Designing an antibody Fv against the Sphingomonas addiction module toxin RelE

Target sequence: MSRIDWTVPALEDLRAIDRWLHKNATPDVAVSIITRIRARARFLEDFPHGGRPHRDGLRILRVIGTSYLIRYRIVADAVQVLRVHHEREDWFVEP

Starting Fv, with each chain numbered sequentially: VH: QVQLQQSGAELVKPGASVKLSCKASGYNFEFDIMYWVKQRPGQGLEWIGEIIFYNGVTNFNEKFKSKATLTVDKSSSTAYMQLSSLTSEDSAVYYCTRIGAKSYWGQGTLVTVSA VL: DIQMTQSPASLSVSVGETVTITCRASENIGDELAWYQQKQGKSPQLLVYAADYLADGVPSRFSGSGSGTQYSLKINSLQSEDFGSYYCQHFYDYPFTFGGGTKLEIK

Modelled complex:
């Protein structure tokens, strides 16, 4: 089982998504979406190769039931969650 | 260690309801998802649906949407499945499982519907 | 719903033989497919995820392959402990359906 490491940018993405959903939808929708994103990231504990390969050694995992995607990489014995993006947003914000 | 402990076998009459339990232990299940799977004797596996422990959000195989009700009790780390309006077609072993590596399946609960 | 067509439904084979079990999906599932082994009276256990990655502790005689709509599980040099039932399952979109299963019996 791989450890899941959330980067600071990825945690900030979650906070931004949560704020946006509270403002533009309902609290129940916000909780549901954030919960699905976090649960989907935990899927990578057991299935680190579950996302599709992407450029620069990165991987992208669909958050099923939402319009969000998780960008991550596998580093030694951990999965690093790098960003969380809406599917219509620019995928590659340079580190 | 991760364990999924399911409730014991059920013998029930047609038309009744039954509530099965699946107690999770050995890690933090707060943001985890519990799946439920049906297996009739000598037959294959059917995905029933899922529930998220944190907020009780579910997704179902449409075939089971009117048959099964999924709930969770976060304080006891227990997921429940209630099966309603039982018929002989509901006689099966029911598994709870976490999306994950091997050993994350419950032992199964046999439900027998008998007139 | 995505339908998973698994074949063959059963096989009689001898220890030491090589077998291949297939699953066809009714639409592209993006390699989001797992294989399970179930021995009689036991819960299923994961063998392969993401089409071709072995789960931890699974012997290297097992391998998964395929893409798009066509997927296979291969067992090289069967051992006596490999007899049982095998299932595929996709995780591409709800509902996460299983194949019909393959019963692997000793000849």
């Amino acid at each position: 089982m791989s450890r899941i490491d959330w980067t600071v940018p990825a945690l900030e993405d979650l906070r931004a998504i949560d704020r946006w959903l509270h403002k533009n939808a309902t609290p129940d929708v916000a909780v549901s979406i954030i919960t699905r994103i976090r649960a989907r990231a935990r899927f990578l504990e057991d299935f680190p190769h579950g996302g599709r390969p992407h450029r620069d050694g990165l991987r992208i995992l669909r958050v099923i039931g939402t319009s969000y995607l998780i960008r991550y990489r596998i580093v030694a014995d951990a999965v690093q969650v790098l960003r969380v993006h809406h599917e219509r947003e620019d995928w590659f914000v340079e580190p | 260690q991760v364990q999924l402990q399911q409730s014991g076998a059920e013998l029930v009459k047609p038309g009744a309801s039954v509530k099965l339990s699946c107690k999770a232990s050995g890690y933090n299940f707060e943001f985890d998802i519990m799946y439920w799977v049906k297996q009739r004797p000598g037959q294959g596996l059917e995905w029933i649906g899922e529930i998220i422990f944190y907020n009780g959000v579910t997704n179902f195989n449409e075939k089971f949407k009117s048959k099964a009700t999924l709930t969770v009790d976060k304080s006891s780390s227990t997921a429940y499945m209630q099966l309603s309006s039982l018929t002989s077609e509901d006689s099966a072993v029911y598994y709870c499982t976490r999306i994950g590596a091997k050993s994350y399946w419950g032992q199964g609960t046999l439900v027998t519907v008998s007139a | 719903d995505i339908q998973m067509t698994q074949s063959p439904a059963s096989l009689s084979v001898s220890v030491g033989e090589t077998v291949t079990i297939t699953c066809r999906a009714s639409e592209n599932i993006g390699d989001e497919l797992a294989w399970y082994q179930q021995k009689q009276g036991k819960s299923p256990q994961l063998l392969v995820y993401a089409a071709d990655y072995l789960a931890d502790g699974v012997p290297s005689r097992f391998s998964g392959s395929g893409s798009g709509t066509q997927y296979s599980l291969k067992i090289n040099s069967l051992q006596s402990e490999d007899f049982g039932s095998y299932y595929c399952q996709h995780f591409y979109d709800y509902p996460f359906t299983f194949g019909g299963g393959t019963k692997l019996e000793i000849k």

All structures and binding effects described here are computed predictions, not laboratory measurements.

Problem: Heavy-chain V57 grazes target S32 and R36, and heavy-chain A101 makes a backbone hydrogen bond to target D46. How do V57->D and A101->G together compare with the starting design?

Solution: The variant probably outperforms it and becomes the parent sequence. G101 gives up its bond, but D57 hydrogen-bonds to target S32, and heavy-chain Y27 and K102 gain contacts. These polar additions may outweigh the loss.

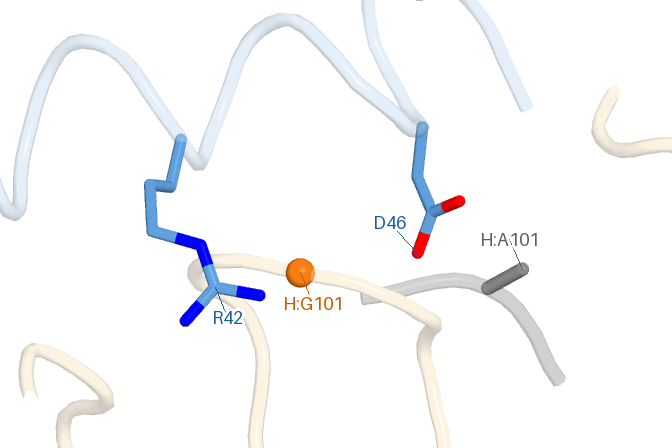
Heavy-chain A101->G beside target R42 and D46, with the old side chain gray, the new orange and the target blue. The close-ups each come from a single predicted structure, whose polar contacts are dashed; the description keeps to bonds found in a majority of the models.

Problem: Heavy-chain Y27 hydrogen-bonds to target R42 and E45, heavy-chain D57 bonds to target S32, and light-chain F96 rests against target I64. Is combining Y27->D, D57->H and F96->Y an improvement?

Solution: No, it is predicted to be far worse. Y96 keeps its contact, but D27 and H57 both disengage, so lost hydrogen bonds are a likely cause.

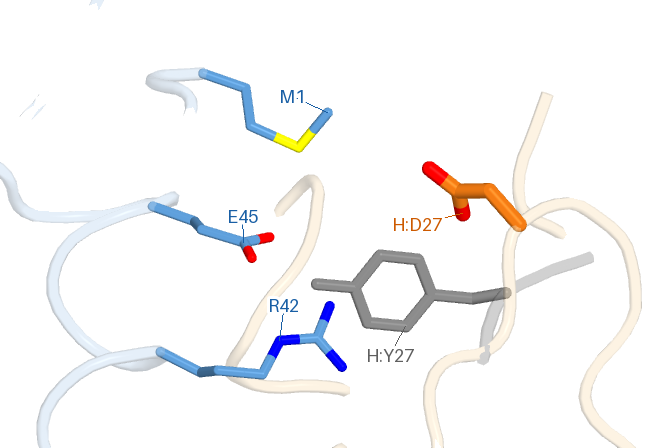
Heavy-chain Y27->D with target M1, R42 and E45.

Problem: In the heavy chain, I33 meets target A39, G101 brushes target R42 and D46, and S103 makes a backbone bond to target D46. Do I33->S, G101->S and S103->L reduce predicted affinity?

Solution: Yes, it seems to decrease. The small S33 hardly reaches target A39, while L103 and heavy-chain K102 lose target D46, suggesting a looser fit at both spots.

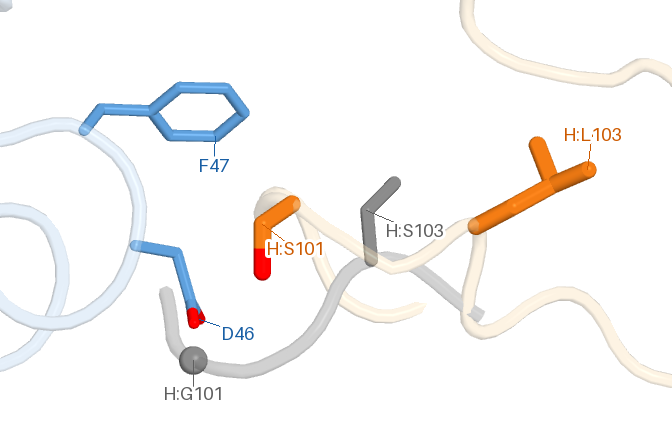
Heavy-chain G101->S and S103->L near target D46 and F47.

Problem: Heavy-chain N59 skims target R36, and light-chain Y53 lies against target H49. Would N59->M with Y53->V compromise the hold?

Solution: Unlikely; the modelled hold stays about the same, and the parent sequence stands. Both contacts persist, and new heavy-chain R98 salt bridges to target E45 and D46 may offset lost heavy-chain Y27 bonds.

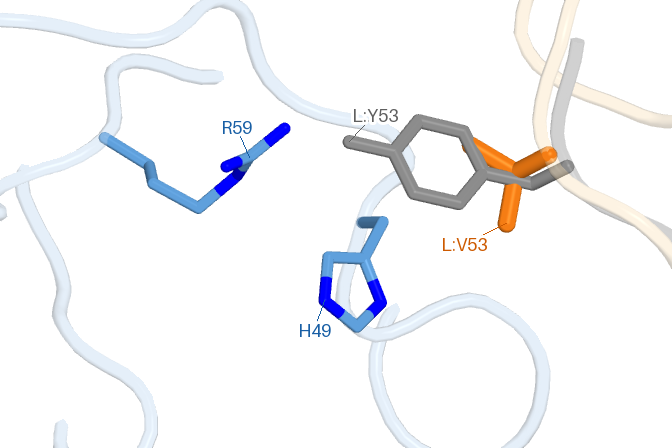
Light-chain Y53->V near target H49 and R59.

Problem: Heavy-chain G101 lightly touches target R42 and D46, as light-chain A50 does target H49 and G50. How do G101->P and A50->P change binding?

Solution: They are predicted to erode it. Both prolines pack against the target, so their own contacts do not explain this; their rigid backbones may strain the loops.

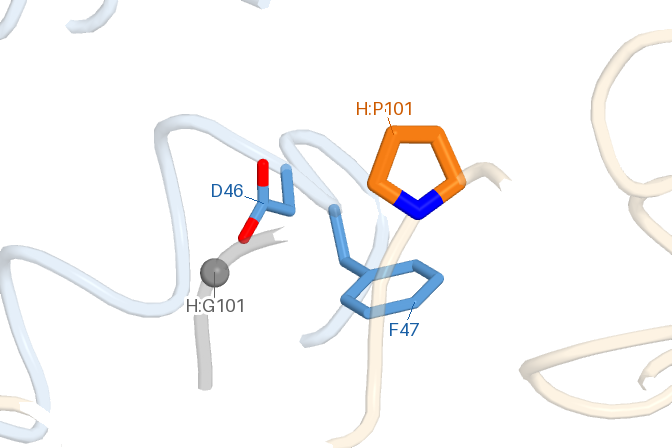
Heavy-chain G101->P beside target D46 and F47.

Problem: Heavy-chain F31 covers target T35, R38 and A39, heavy-chain K102 contacts target M1 and D46, and light-chain F96 meets target I64. Are F31->E, K102->G and F96->L bad news for binding?

Solution: No, the prediction is good news, and this becomes the parent sequence. G102 and L96 make no lasting contact, but E31 forms a salt bridge with target R38, and heavy-chain R98 with target E45 and D46. Charge pairing plausibly compensates for the lost packing.

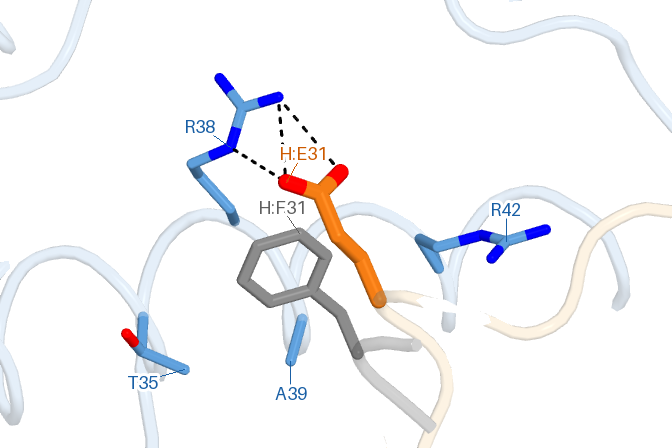
Heavy-chain F31->E with target T35, R38, A39 and R42.

Problem: Heavy-chain N28 makes a backbone bond to target R42, heavy-chain Y54 leans on target T35, and light-chain Y49 packs against target F47 and H49, hydrogen-bonding to the latter. How does the variant with N28->L, Y54->S and Y49->R compare with the parent sequence?

Solution: It probably underperforms by a wide margin. The pose shifts, L28 disengages, S54 hardly reaches the target, and R49 trades target H49 for D46. Losing an aromatic ring against target F47 and H49 may matter most.

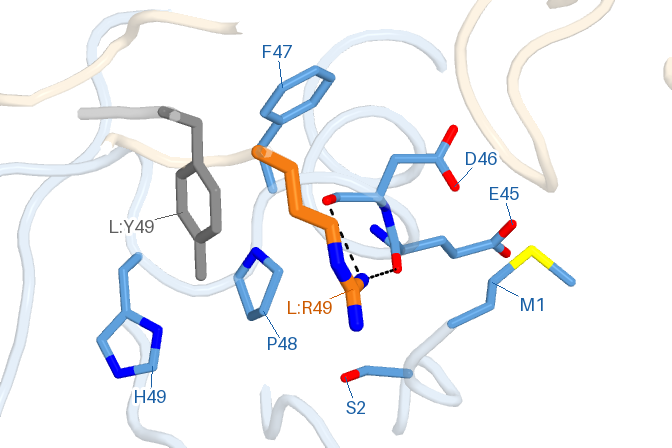
Light-chain Y49->R near target D46, F47 and H49.

Problem: Heavy-chain Y54 contacts target T35, while heavy-chain G102 and light-chain G30 have no stable partner. Is combining Y54->A, G102->I and G30->E an improvement?

Solution: Yes, a predicted improvement, and the new parent sequence. I102 settles against target F43 and F47, and covering these rings with a nonpolar side chain probably helps. A54 and E30 make only glancing contacts, while heavy-chain E31 switches its salt bridge to target R42.

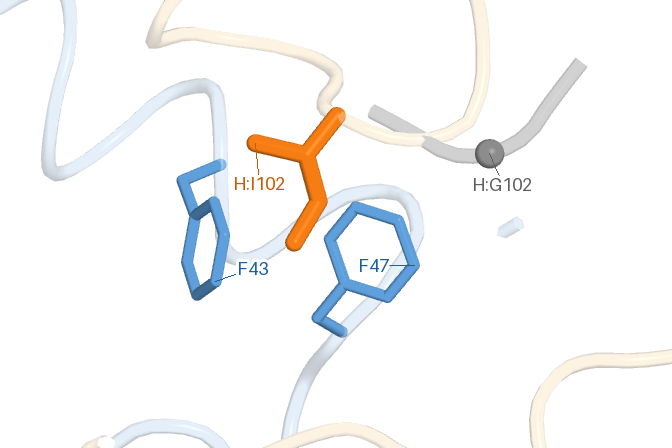
Heavy-chain G102->I beside target F43 and F47.

Problem: Heavy-chain A54 grazes target V31 and T35, heavy-chain Y104 grazes target M1 and D46, and light-chain Y49 spans target F47, H49 and G50. Do A54->G, Y104->I and Y49->K reduce affinity?

Solution: Yes, predicted affinity falls sharply. G54 and I104 lose touch, K49 misses target H49 and G50, and neighboring contacts with target F43 and F47 thin out. New salt bridges elsewhere apparently cannot replace this packing.

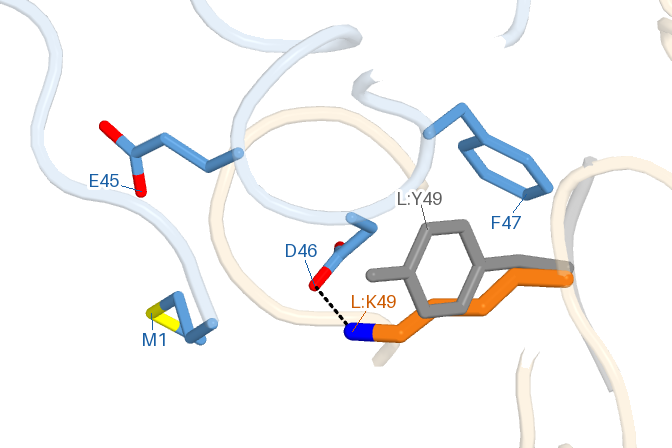
Light-chain Y49->K near target D46 and F47.

Problem: In the heavy chain, N28 brushes target R42, E31 forms a salt bridge with it, and D57 bonds to target S32. Would N28->Q, E31->T and D57->E compromise the hold?

Solution: Yes, the modelled hold weakens. Q28 gains a backbone bond to target R42 and E57 a salt bridge to target R36, but neutral T31 loses its charge pairing, and heavy-chain N55 its bond to target S32. Those losses may dominate.

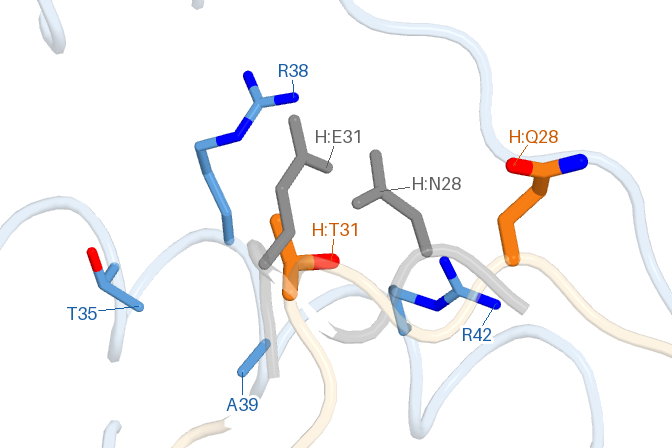
Heavy-chain E31->T and N28->Q near target R38 and R42.

Problem: In the heavy chain, I102 covers target F43 and F47, while N28 skims target R42 and Y104 skims target M1 and D46. How do N28->I, I102->P and Y104->K change binding?

Solution: Computed binding erodes. I28 and K104 make no lasting contact, and P102 meets target M1 instead of the two phenylalanines, probably forfeiting useful hydrophobic contact.

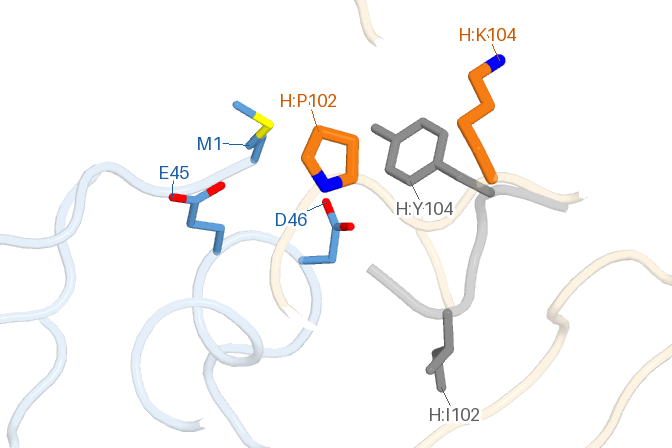
Heavy-chain I102->P and Y104->K near target M1, E45 and D46.

Problem: Heavy-chain D32 grazes target T35, A39 and R42, and heavy-chain G100 grazes target A39, R42 and F43. Are D32->N and G100->D bad news?

Solution: They are predicted to be neither good nor bad, so the parent sequence stays. N32 disengages, while D100 packs closer and forms a salt bridge with target R42. Relocating a negative charge near that arginine may be an even trade.

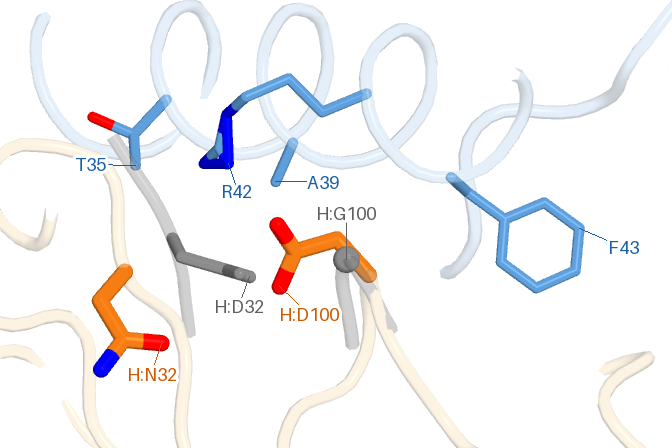
Heavy-chain G100->D and D32->N near target A39, R42 and F43.

Problem: Heavy-chain I52 lies along target S32, T35 and R36, heavy-chain Y104 brushes target M1 and D46, and light-chain Y92 packs and bonds with target R62. How do I52->L, Y104->S and Y92->L fare against the parent sequence?

Solution: They probably underperform it. L52 keeps its partners and S104 loses contact. L92 retains only the backbone bond, and light-chain E32 loses its salt bridge to target R62, suggesting the tyrosine helps position that arginine.

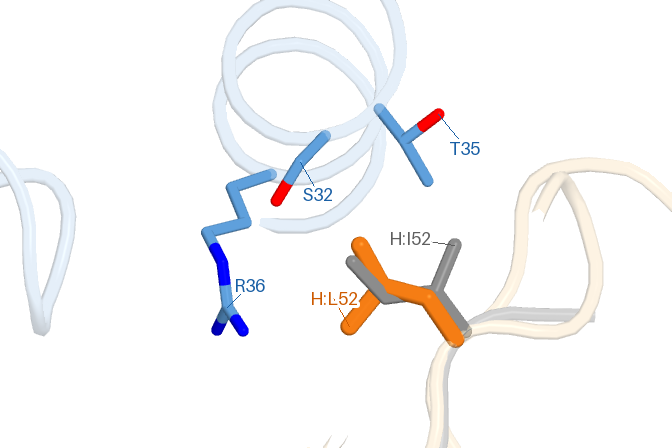
Heavy-chain I52->L beside target S32, T35 and R36.

Problem: Heavy-chain F53 has no stable partner, heavy-chain G100 skims target A39, R42 and F43, and light-chain F91 meets target I64. Is combining F53->P, G100->S and F91->L an improvement?

Solution: Yes, the prediction improves, and this becomes the parent sequence. P53 stays clear of the target, S100 fits against target R42 and F43, and L91 also reaches F43. Enclosing that ring from both chains may explain the gain.

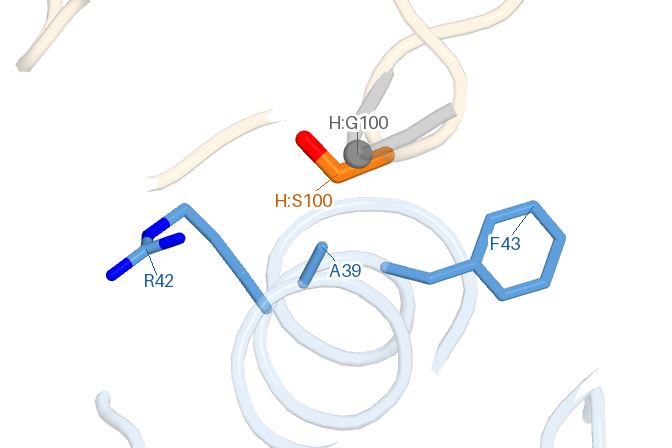
Heavy-chain G100->S beside target A39, R42 and F43.

Problem: Heavy-chain R98 grazes target R42, light-chain Y49 spans target F47, H49 and G50, and light-chain Y94 hydrogen-bonds to target R36 and contacts target I64 and G65. Do R98->P, Y49->M and Y94->R reduce affinity?

Solution: Yes, predicted affinity drops steeply. P98 disengages, M49 misses target H49 and G50, and heavy-chain I102 loses both phenylalanines. R94 also brings a positive charge near target R36, probably adding repulsion.

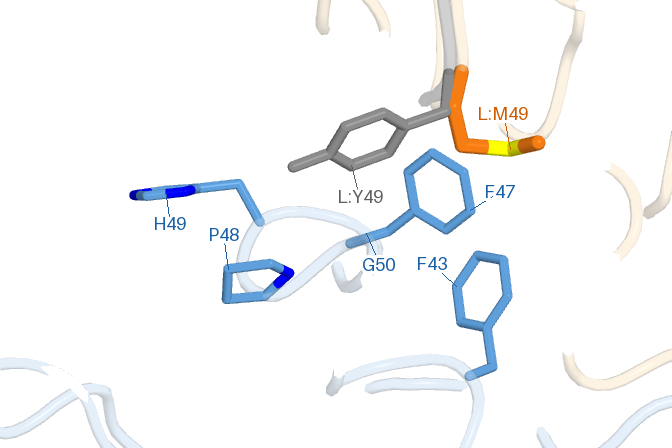
Light-chain Y49->M near target F43, F47, H49 and G50.

Problem: Heavy-chain I99 brushes target A39, F43 and I64, light-chain L91 rests against target F43, and light-chain L96 skims target I64. Would I99->F, L91->Q and L96->V compromise the hold?

Solution: Unlikely; the modelled hold is about equal, and the parent sequence remains. The larger F99 reaches target A39, R40 and I64, perhaps balancing the contact that Q91 and V96 give up.

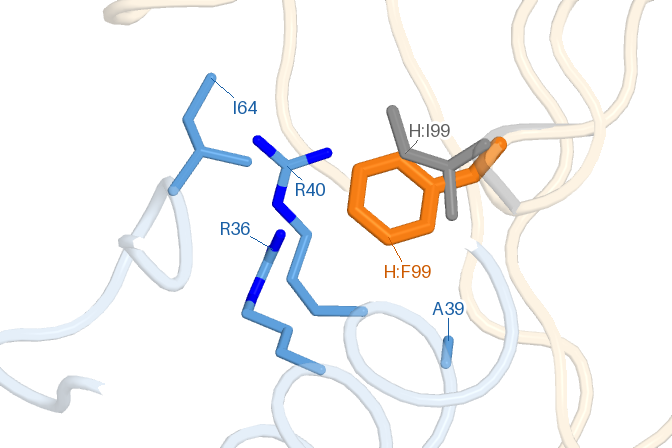
Heavy-chain I99->F near target A39, R40 and I64.

Problem: Heavy-chain S100 contacts target R42 and F43, light-chain D93 grazes target I64 and G65, and light-chain Y94 engages those two and target R36. How do S100->M, D93->F and Y94->Q change binding?

Solution: They are expected to erode it. F93 gains target R62, but Q94 keeps only target I64, and both M100 and light-chain L91 lose target F43. These losses likely outweigh the gain.

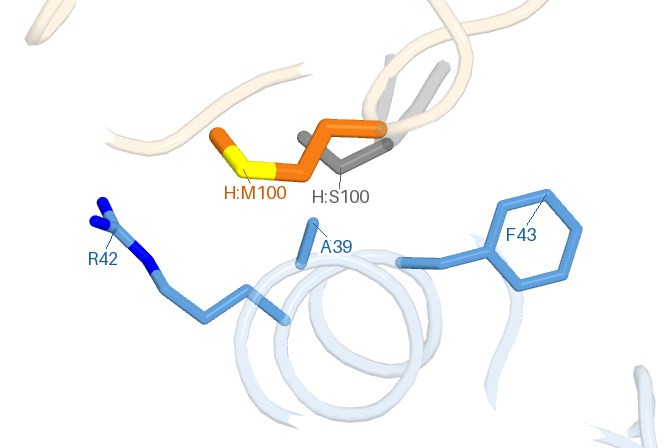
Heavy-chain S100->M near target A39, R42 and F43.

The best design is the parent sequence from the step that introduced heavy-chain P53 and S100 and light-chain L91. It also carries heavy-chain E31, A54, D57, G101 and I102 and light-chain E30 and L96. It is predicted to bind far better than the start, with a confidently modelled interface.

Final sequence: VH: QVQLQQSGAELVKPGASVKLSCKASGYNFEEDIMYWVKQRPGQGLEWIGEIIPANGDTNFNEKFKSKATLTVDKSSSTAYMQLSSLTSEDSAVYYCTRISGISYWGQGTLVTVSA VL: DIQMTQSPASLSVSVGETVTITCRASENIEDELAWYQQKQGKSPQLLVYAADYLADGVPSRFSGSGSGTQYSLKINSLQSEDFGSYYCQHLYDYPLTFGGGTKLEIK

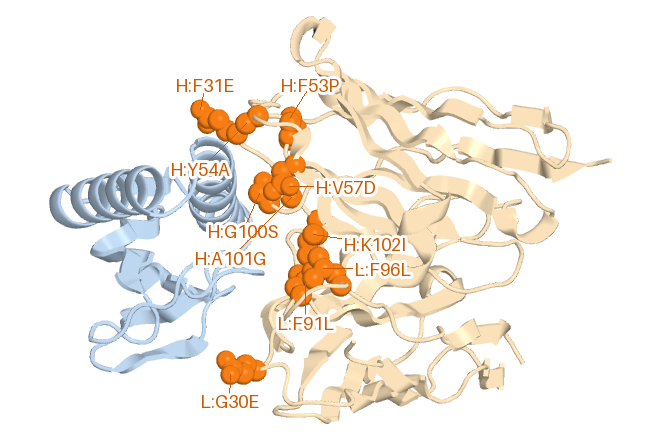
The final complex, with the target pale blue, the binder pale orange and side chains that differ from the start as orange spheres.

Every step combined substitutions, so individual roles remain inferences. The predictions favor close cover of target F43 and F47: branched nonpolar side chains at heavy-chain 102 and light-chain 46 and 91, with a small serine at heavy-chain 100. Light-chain Y49 extends this cover to target H49 and G50, and every variant replacing it fared far worse.

Around that patch, the predictions favor acids facing the target's arginines: heavy-chain E31 at R42, heavy-chain E50 at R36, and light-chain E32 at R40 and R62. Light-chain tyrosines 92 and 94 add packing and hydrogen bonds at target R62 and R36. Heavy-chain I33 and I52 pack along the target helix, where heavy-chain N55 and D57 bond to target S32.

The predictions argue against replacing those light-chain tyrosines, placing positive charge beside target R36, or putting proline at heavy-chain 101 or 102. They give no reason to add a salt bridge at the cost of covering the aromatic patch.